The target is a RING-type domain-containing protein from Bacteroidota, and the sequence used may represent a single domain of it. The binding site spans an acidic helical stretch, strands that mix hydrophobic and charged side chains, and neighbouring loops.

Target sequence: MSQKFVECGQHGKQEMALICTHLAHSVSGDTPLGFHEHDEGDMGRPDAWCDQCNMVLDKAETEDELDEWFTSCDHKIVCVNCWDEVKIQNINTSDE

The binder is a 126-residue nanobody, numbered sequentially along its chain rather than by an antibody scheme.

Starting design: QVQLQESGGGLVQAGGSLRLSCAASGNISNIYGMGWYRQAPGKERELVASIYIDYNTYYADSVKGRFTISRDNAKNTVYLQMNSLKPEDTAVYYCAAERRRYSKGGYYGAESDNYWGQGTQVTVSS

A model of the two together, with the target as the first chain:
Amino acid sequence: MSQKFVECGQHGKQEMALICTHLAHSVSGDTPLGFHEHDEGDMGRPDAWCDQCNMVLDKAETEDELDEWFTSCDHKIVCVNCWDEVKIQNINTSDE
Amino acid sequence: QVQLQESGGGLVQAGGSLRLSCAASGNISNIYGMGWYRQAPGKERELVASIYIDYNTYYADSVKGRFTISRDNAKNTVYLQMNSLKPEDTAVYYCAAERRRYSKGGYYGAESDNYWGQGTQVTVSS
């Protein structure tokens, strides 16, 4: 896979990652949203999503429902450094 | 299962402009990025510009300020507006699309599928 880059306002040119829209709009100091990540990936970081998106994923059974799930997450592109920050902001929920 | 159709290439004088179009059809859900590559004779294919589902864009340094990528979601089409063209921009331009695929058979898998158009020739004369 070719490396893919994004121009980040705070971090400059960085490799990219995909996160759900809820994580992308999360702010420091707000209630953590939960953080779930794919354990395999072909980008700078694994795909990641919040608890709310994970509840929808748990109900998806068919490949069409999985595609619908990806679409419903309204994924955003972030740089790998932003990905790391979002994880820190959201990982300290009581996840299992 | 994604088809990409380029158009808009041709011959143009240096300093001129062209607008390339790439229409996507088929199983286009989960396309998260589209872009343009180019390949001149005897050279490797290089990324020129890309645009993603959140409208983030990337440009190669050699085209920044001269080329603009844009997307029309209603038509599933991306455009490359090429201004201030130079002879070194001469190449076959290829549209590319990346589709994200997930599976659930025992674990969640996420991979990108890559699709390419057939290419359109851009020739910039002195």
């Amino acid at each position: 896979m070719s490396q893919k880059f994004v121009e980040c306002g705070q971090h400059g040119k960085q490799e990219m990652a995909l996160i759900c829209t809820h994580l992308a709009h999360s702010v420091s100091g707000d209630t953590p949203l939960g953080f779930h990540e794919h354990d395999e990936g072909d980008m700078g970081r694994p795909d990641a999503w919040c608890d709310q998106c994970n509840m929808v994923l748990d109900k998806a059974e068919t490949e069409d429902e999985l595609d619908e799930w990806f679409t419903s997450c309204d994924h955003k592109i972030v740089c790998v450094n932003c990905w790391d920050e979002v994880k820190i902001q959201n990982i300290n929920t009581s996840d299992e | 299962q994604v088809q990409l159709q380029e158009s808009g290439g041709g011959l143009v004088q240096a300093g001129g402009s062209l607008r390339l179009s790439c229409a996507a059809s088929g199983n286009i859900s989960n396309i998260y990025g589209m872009g343009w590559y180019r390949q001149a004779p005897g050279k490797e294919r290089e990324l020129v510009a890309s645009i993603y589902i959140d409208y983030n864009t990337y440009y190669a340094d050699s085209v920044k300020g001269r080329f603009t990528i844009s997307r029309d979601n209603a038509k599933n089409t991306v455009y490359l507006q090429m201004n201030s063209l130079k002879p070194e921009d001469t190449a076959v331009y290829y549209c590319a699309a990346e589709r994200r695929r997930y599976s659930k058979g025992g674990y969640y898998g996420a991979e990108s599928d890559n699709y390419w158009g057939q290419g359109t020739q851009v020739t910039v004369s002195s």

All structures and outcomes here come from computational predictions assessed at the binding interface, not from measurements. Each round alters the template, meaning the best design so far, and is compared with it.

## Round 1: Y102W and S112M

Once Y102W and S112M are adopted, the binder is predicted to hold the target far more loosely. In the template's CDR3, Tyr102 hydrogen-bonds to target Asp47 and rests against Trp69 and Phe70, while Ser112 hydrogen-bonds to target Asp42. Both substitutions replace a hydroxyl-bearing side chain with a larger one. The variant cannot be placed reliably on the target, and the two effects cannot be separated. Neither substitution is kept.

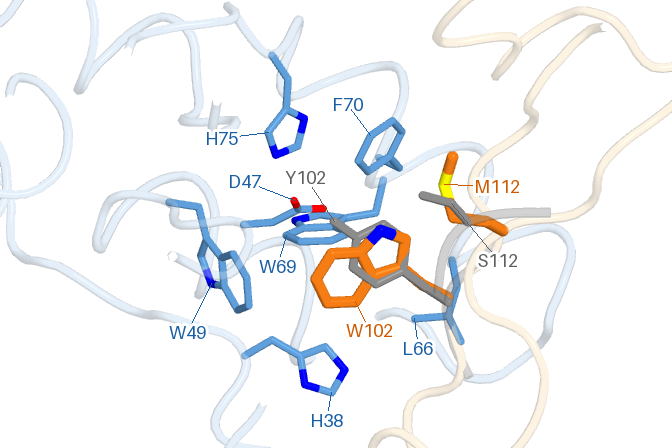
Y102W and S112M near target Asp47, Trp69 and Phe70, with old side chains in gray, new ones in orange and target residues in blue. In every panel, a dashed line is a polar contact in that particular model; a bond that most other predictions lack is treated as absent in the text.

## Round 2: Y32L

Swapping in Y32L should leave an equally good binder. Tyr32 of CDR1 lies against target Leu18 and Met43, and leucine retains only Leu18. Binder Asn30 gains a hydrogen bond to the target's Asp67 backbone, while several contacts lapse, including the salt bridge from binder Arg100 to target Asp42. A smaller hydrophobic residue appears sufficient here, but the template keeps tyrosine.

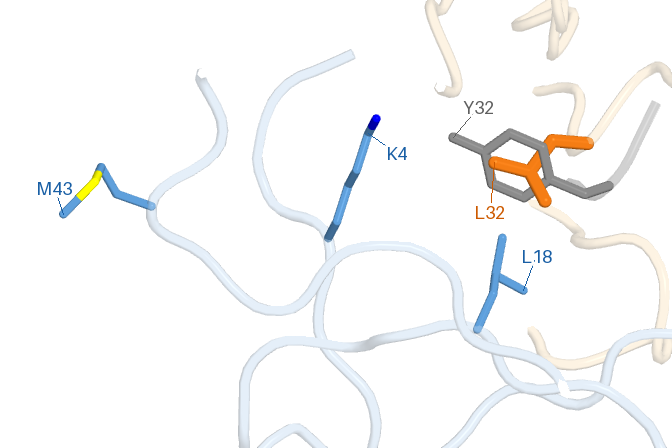
Y32L with target Lys4, Leu18 and Met43.

## Round 3: D54S

The binder bearing D54S is predicted to stick to the target less well than the template. Asp54 of CDR2 contacts target Ile77, whereas serine contacts Lys76 instead. The binder also loses links to target His38, Asp42 and Met43. Aspartate's reach, or its negative charge near the target's lysine, may help seat the loop, and it is retained.

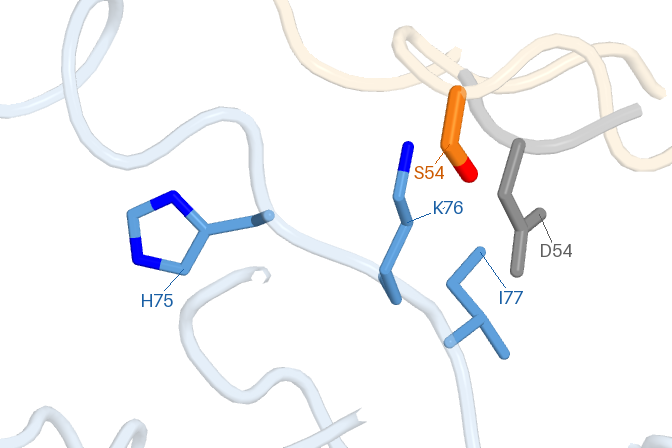
D54S with target His75, Lys76 and Ile77.

## Round 4: D54L and S103N

The double mutant carrying D54L and S103N should bind less avidly than the template. Leucine might seem suited to target Ile77, and Ser103 in CDR3 only grazes target Leu66, yet no dependable complex emerges. The decline is consistent with a preference for aspartate at binder position 54, although S103N could also be responsible. The pair is dropped.

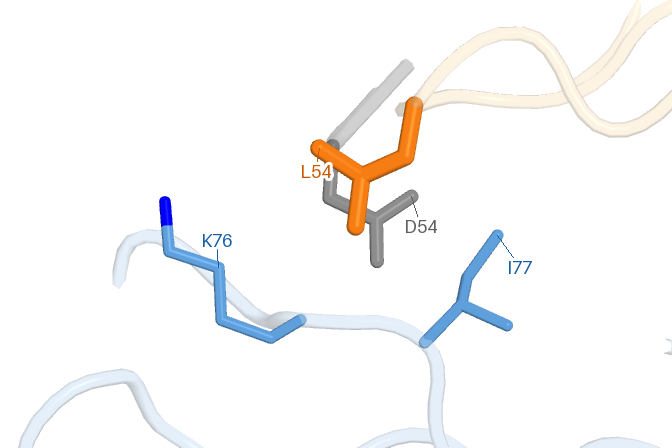
D54L with target Lys76 and Ile77.

## Round 5: A110F and S112N

If the binder is given A110F and S112N, it will likely bind the target better. Ala110 of CDR3 scarcely reaches the target, while phenylalanine lies against its His38, Pro46 and Asp47. Asn112 gives up the serine's hydrogen bonds to target Asp42 and finds no lasting partner.

Elsewhere, binder Tyr32 trades target Met43 for Met16, binder Tyr52 gains a hydrogen bond to the target's Phe5 backbone, and CDR2 loses contacts with target Val6 and His75. The added aromatic surface is a plausible source of the gain, but neither substitution is tested alone. Both enter the template.

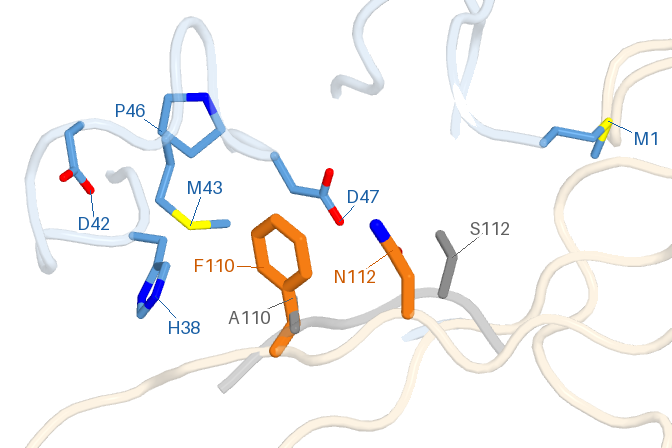
A110F and S112N with target His38, Asp42, Pro46 and Asp47.

## Round 6: I53M

With I53M in place, the modelled binder grips the target much more loosely. Ile53 of CDR2 only brushes target Phe70 and His75, whereas methionine makes fuller contact with Leu18 and His75. The added contact does not explain the loss, though the compact, branched isoleucine may support the loop's shape better. Ile53 stays.

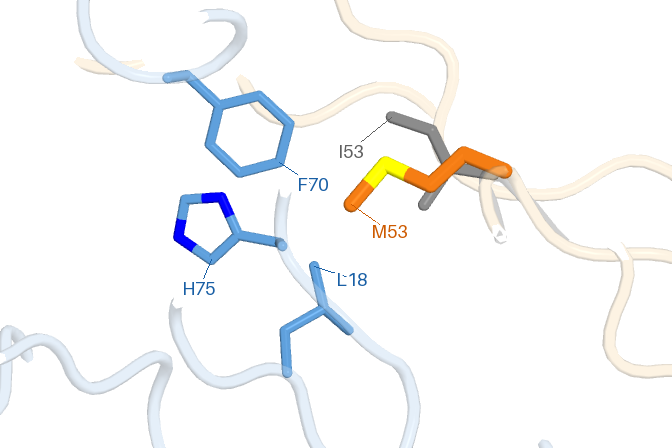
I53M with target Leu18, Phe70 and His75.

## Round 7: N30D

Introducing N30D is expected to leave a far weaker binder. Asn30 of CDR1 hydrogen-bonds to target Asp67 and sits against Phe70, and with aspartate the binding mode becomes uncertain. The two side chains are nearly identical in shape, so the likely cause is the replacement of a hydrogen-bond donor by a negative charge facing the target's carboxylate. The substitution is discarded.

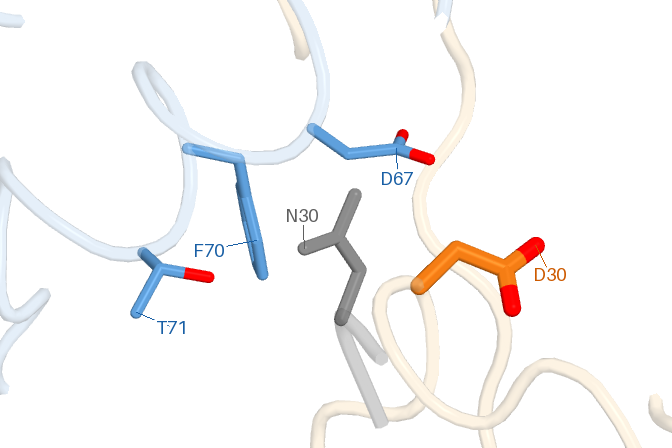
N30D with target Asp67, Phe70 and Thr71.

## Round 8: Y102M

The binder bearing Y102M is computed to adhere far less well than the template. Tyr102 hydrogen-bonds to target Asp47 while contacting Leu66, Trp69 and Phe70. Methionine is hydrophobic but has neither ring nor hydroxyl, and the variant has no trustworthy placement. Along with round 1, this suggests that the pocket favors tyrosine's particular combination of size, aromatic surface and polar tip. The template is unchanged.

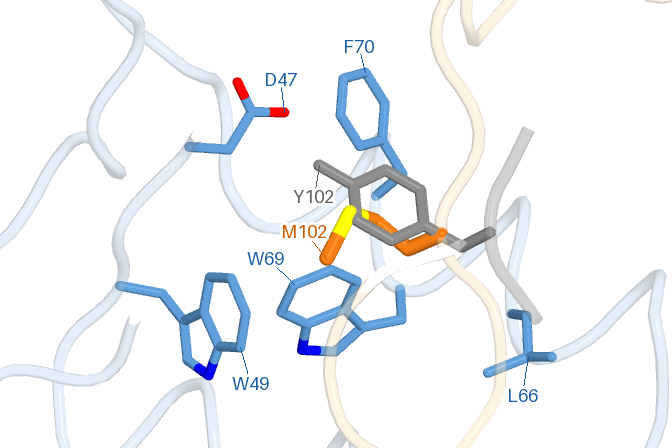
Y102M with target Asp47, Leu66, Trp69 and Phe70.

## Round 9: A96S

The A96S mutant should bind the target more avidly than the template. Position 96 lies at the base of CDR3, and neither alanine nor serine makes a persistent contact with the target. The contacts therefore leave the gain unexplained, although an indirect effect on the loop is possible. Ser96 is carried forward.

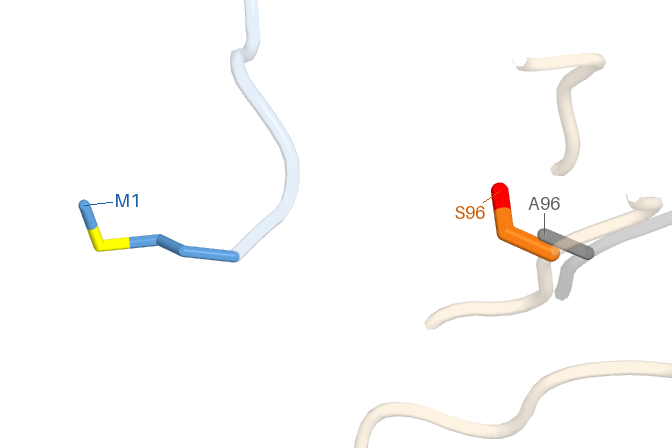
A96S with target Met1.

## Round 10: G33F

Given G33F, the binder will likely bind the target better. Gly33 of CDR1 has no stable contact, whereas phenylalanine settles against target Lys4, as binder Tyr52 now does too. Aromatic rings suit lysine because they can cover its aliphatic stem and interact with its charge. This apparently outweighs the loss of binder Arg99's salt bridge to target Asp67 and binder Lys104's hydrogen bond to the target's Leu57 backbone. Phe33 joins the template.

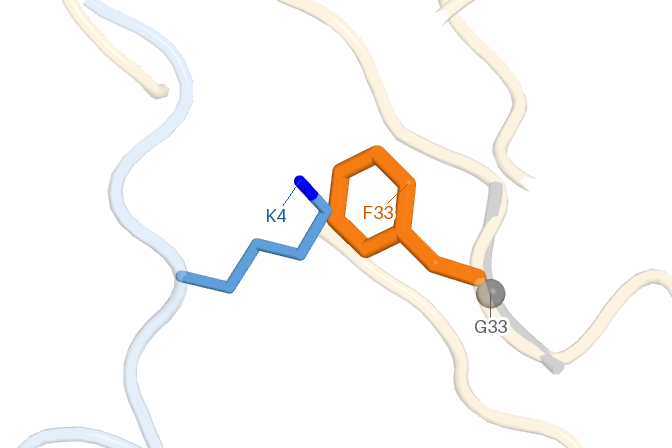
G33F with target Lys4.

## Round 11: Y32K and R100K

Once Y32K and R100K are introduced, predicted binding becomes far looser. Binder Tyr32 by now touches target Lys4, Met16 and Leu18, while lysine keeps only Leu18 and forms a salt bridge with Asp47. In CDR3, Lys100 preserves the arginine's bridge to that same aspartate and its contact with target Phe70, but no longer lies against Leu18. The extra charge pairing seems a poor exchange for the lost packing, although the blame cannot be assigned to either substitution. Both are set aside.

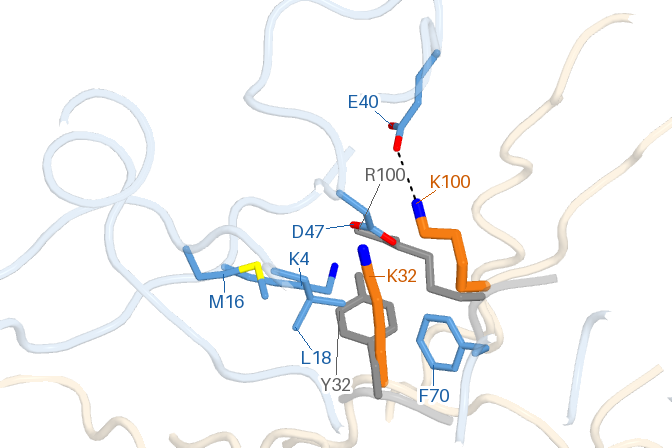
Y32K and R100K with target Lys4, Met16, Leu18, Asp47 and Phe70.

## Round 12: S50D

Swapping in S50D should leave a weaker binder. Ser50 of CDR2 makes only marginal contact with target Phe5. Aspartate forms a salt bridge with target Lys4, but the binder shifts: its Tyr32 leaves target Lys4 and Met16 for Phe70 and the His75 backbone, and its Asn30 switches its hydrogen bond from target Asp67 to Thr71. The rearrangement probably costs more than the bridge provides, and serine remains.

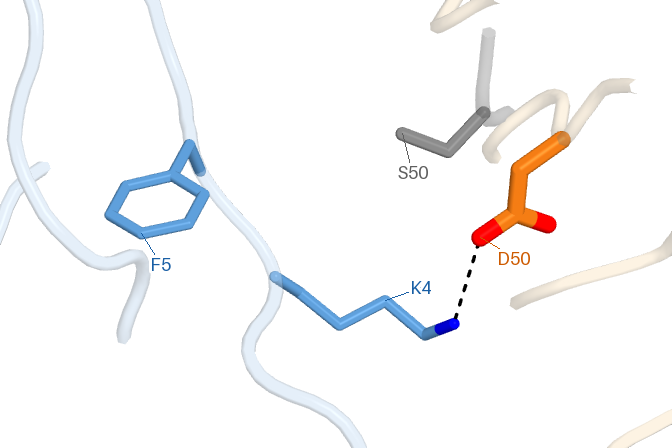
S50D with target Lys4 and Phe5.

## Round 13: Y58L

The binder bearing Y58L is expected to stick about as well as the template. Tyr58 of CDR2 covers target Phe5, Val6 and Lys13 and hydrogen-bonds to that lysine, while leucine keeps only Phe5. Among other changes, binder Arg99 regains its salt bridge with target Asp67, and framework Lys64 loses its own with target Glu7. Hydrophobic contact with the target's Phe5 may be what matters most at this position. The template keeps Tyr58.

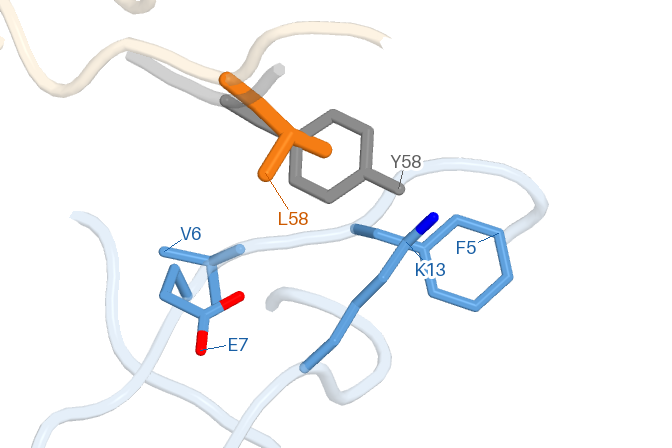
Y58L with target Phe5, Val6, Glu7 and Lys13.

## Round 14: S50E

The S50E mutant should bind less avidly than the template. Where serine only skims target Phe5, glutamate both lies along target Lys4 and forms a salt bridge with it. The binder nevertheless shifts much as in round 12, with its Tyr32 leaving target Lys4 and its Asn30 leaving target Asp67. Since acids of either length do this, the charge or bulk they add seems incompatible with the template's orientation. Ser50 is retained.

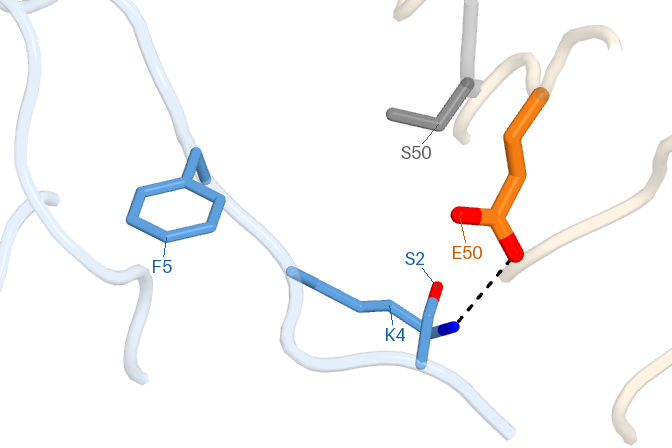
S50E with target Ser2, Lys4 and Phe5.

## Round 15: Y52D

If the binder is given Y52D, it will likely bind far worse. Tyr52 of CDR2 spans target Lys4, Met16 and Ile77 and hydrogen-bonds to the Phe5 backbone. Aspartate keeps only Ile77, and the binder moves, again pulling its Asn30 from target Asp67 and its Tyr32 from target Lys4. A short, charged side chain probably cannot cover this largely hydrophobic strand surface. The substitution is not adopted.

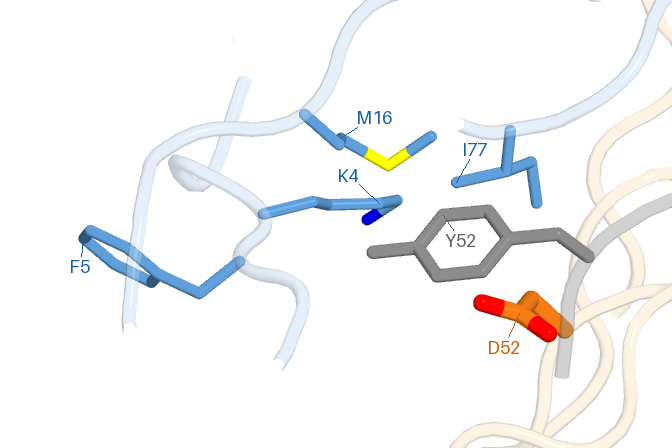
Y52D with target Lys4, Phe5, Met16 and Ile77.

## Round 16: R101Y

With R101Y adopted, the binder is predicted to bind about as before. Arg101 of CDR3 forms a salt bridge with target Glu63, and tyrosine makes no consistent contact in its place. The bridge thus appears dispensable, perhaps because water competes for the paired charges. With nothing gained, arginine stays in the template.

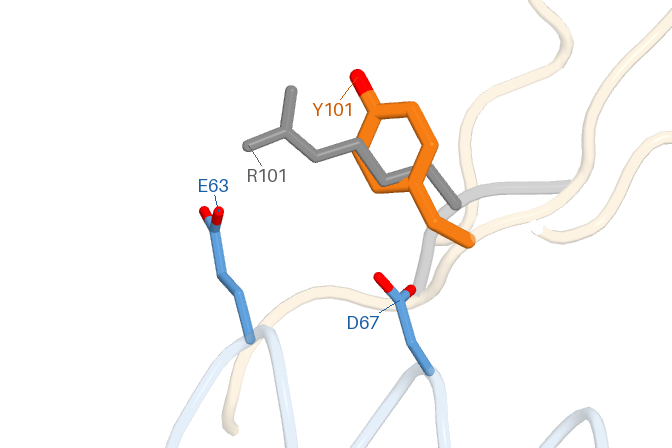
R101Y with target Glu63 and Asp67.

## Round 17: S29R and N30H

Swapping in S29R and N30H should leave a binder of similar strength. In CDR1, Arg29 replaces the serine's hydrogen bond to target Asp67 with salt bridges to Asp64 and Asp67. His30 preserves the asparagine's contacts with target Asp67 and Phe70 and adds a hydrogen bond to the Asp67 backbone. Unlike the aspartate of round 7, histidine can donate hydrogen bonds, which may be why it is tolerated in this pair. The added interactions bring no net gain, and the template stands.

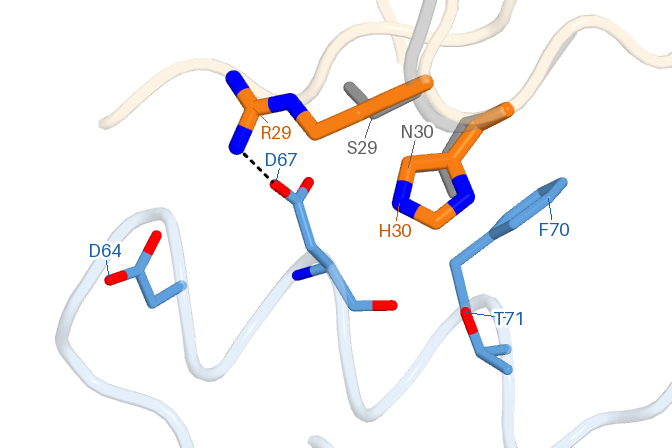
S29R and N30H with target Asp64, Asp67, Phe70 and Thr71.

## Round 18: Y58K

The binder bearing Y58K is predicted to stick far less well than the template. Lysine gives up the tyrosine's hold on target Phe5, Val6 and Lys13, leaving only glancing contact with the strand. Binder Lys64 again loses target Glu7, and gains in CDR3 do not compensate. Leucine loses that bridge too without penalty, so the likelier causes are the missing hydrophobic contact and a positive charge near target Lys13. Tyr58 is kept.

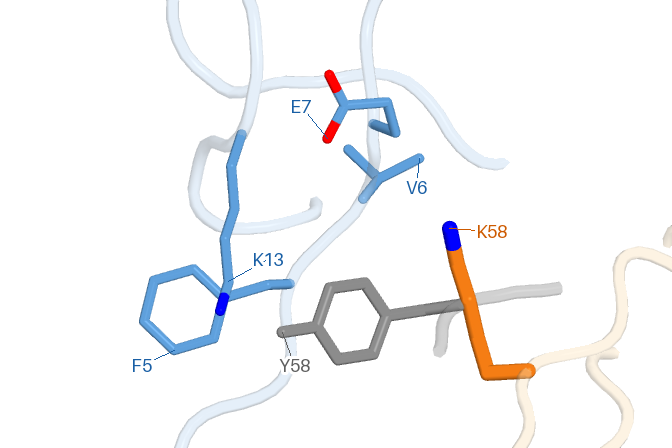
Y58K with target Phe5, Val6, Glu7 and Lys13.

## The resulting design

The best design is the template reached in round 10, which carries G33F, A96S, A110F and S112N. It is predicted to bind far better than the starting nanobody, and its interface is modelled with confidence.

Final design: QVQLQESGGGLVQAGGSLRLSCAASGNISNIYFMGWYRQAPGKERELVASIYIDYNTYYADSVKGRFTISRDNAKNTVYLQMNSLKPEDTAVYYCSAERRRYSKGGYYGFENDNYWGQGTQVTVSS

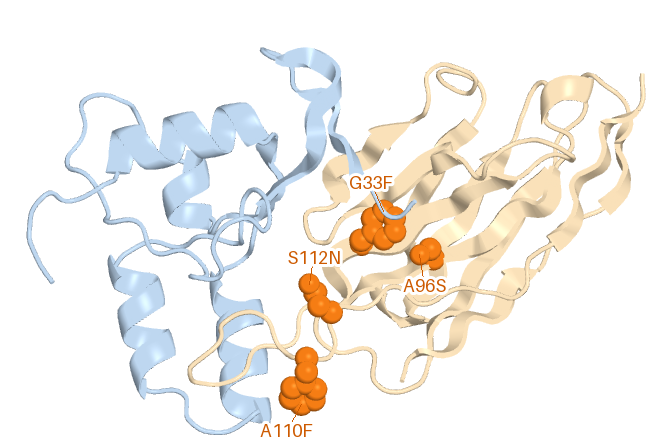
The whole final complex, with the target in pale blue, the binder in pale orange and side chains that differ from the start as orange spheres.

## What the predictions favor

Along the target's strands, the predictions favor aromatic and hydrophobic coverage. Binder Phe33 and Tyr52 lie against target Lys4, with the tyrosine extending to Met16 and Ile77. Binder positions 32 and 58 accept tyrosine or leucine, facing target Leu18 and Phe5 respectively. Within CDR2, a small serine is preferred at 50, isoleucine at 53 and aspartate at 54, beside target Lys76 and Ile77.

Toward the helical side, they favor a hydrogen-bond donor at binder position 30 for target Asp67, and tyrosine at 102 to link target Asp47 with Trp69 and Phe70. Binder Arg100 also pairs with target Asp47 and is best retained, though its replacement is never tested alone. Ser96 and the Phe110–Asn112 pair are favored for less certain reasons, as none is a prominent contact in the final model.

The changes to avoid are acids at binder positions 30, 50 and 52, lysine at 58, methionine at 53 or 102, and the pairing of lysines at 32 and 100. New salt bridges are no guarantee of progress on this target: the computed results favor preserving the binder's orientation and its hydrophobic packing.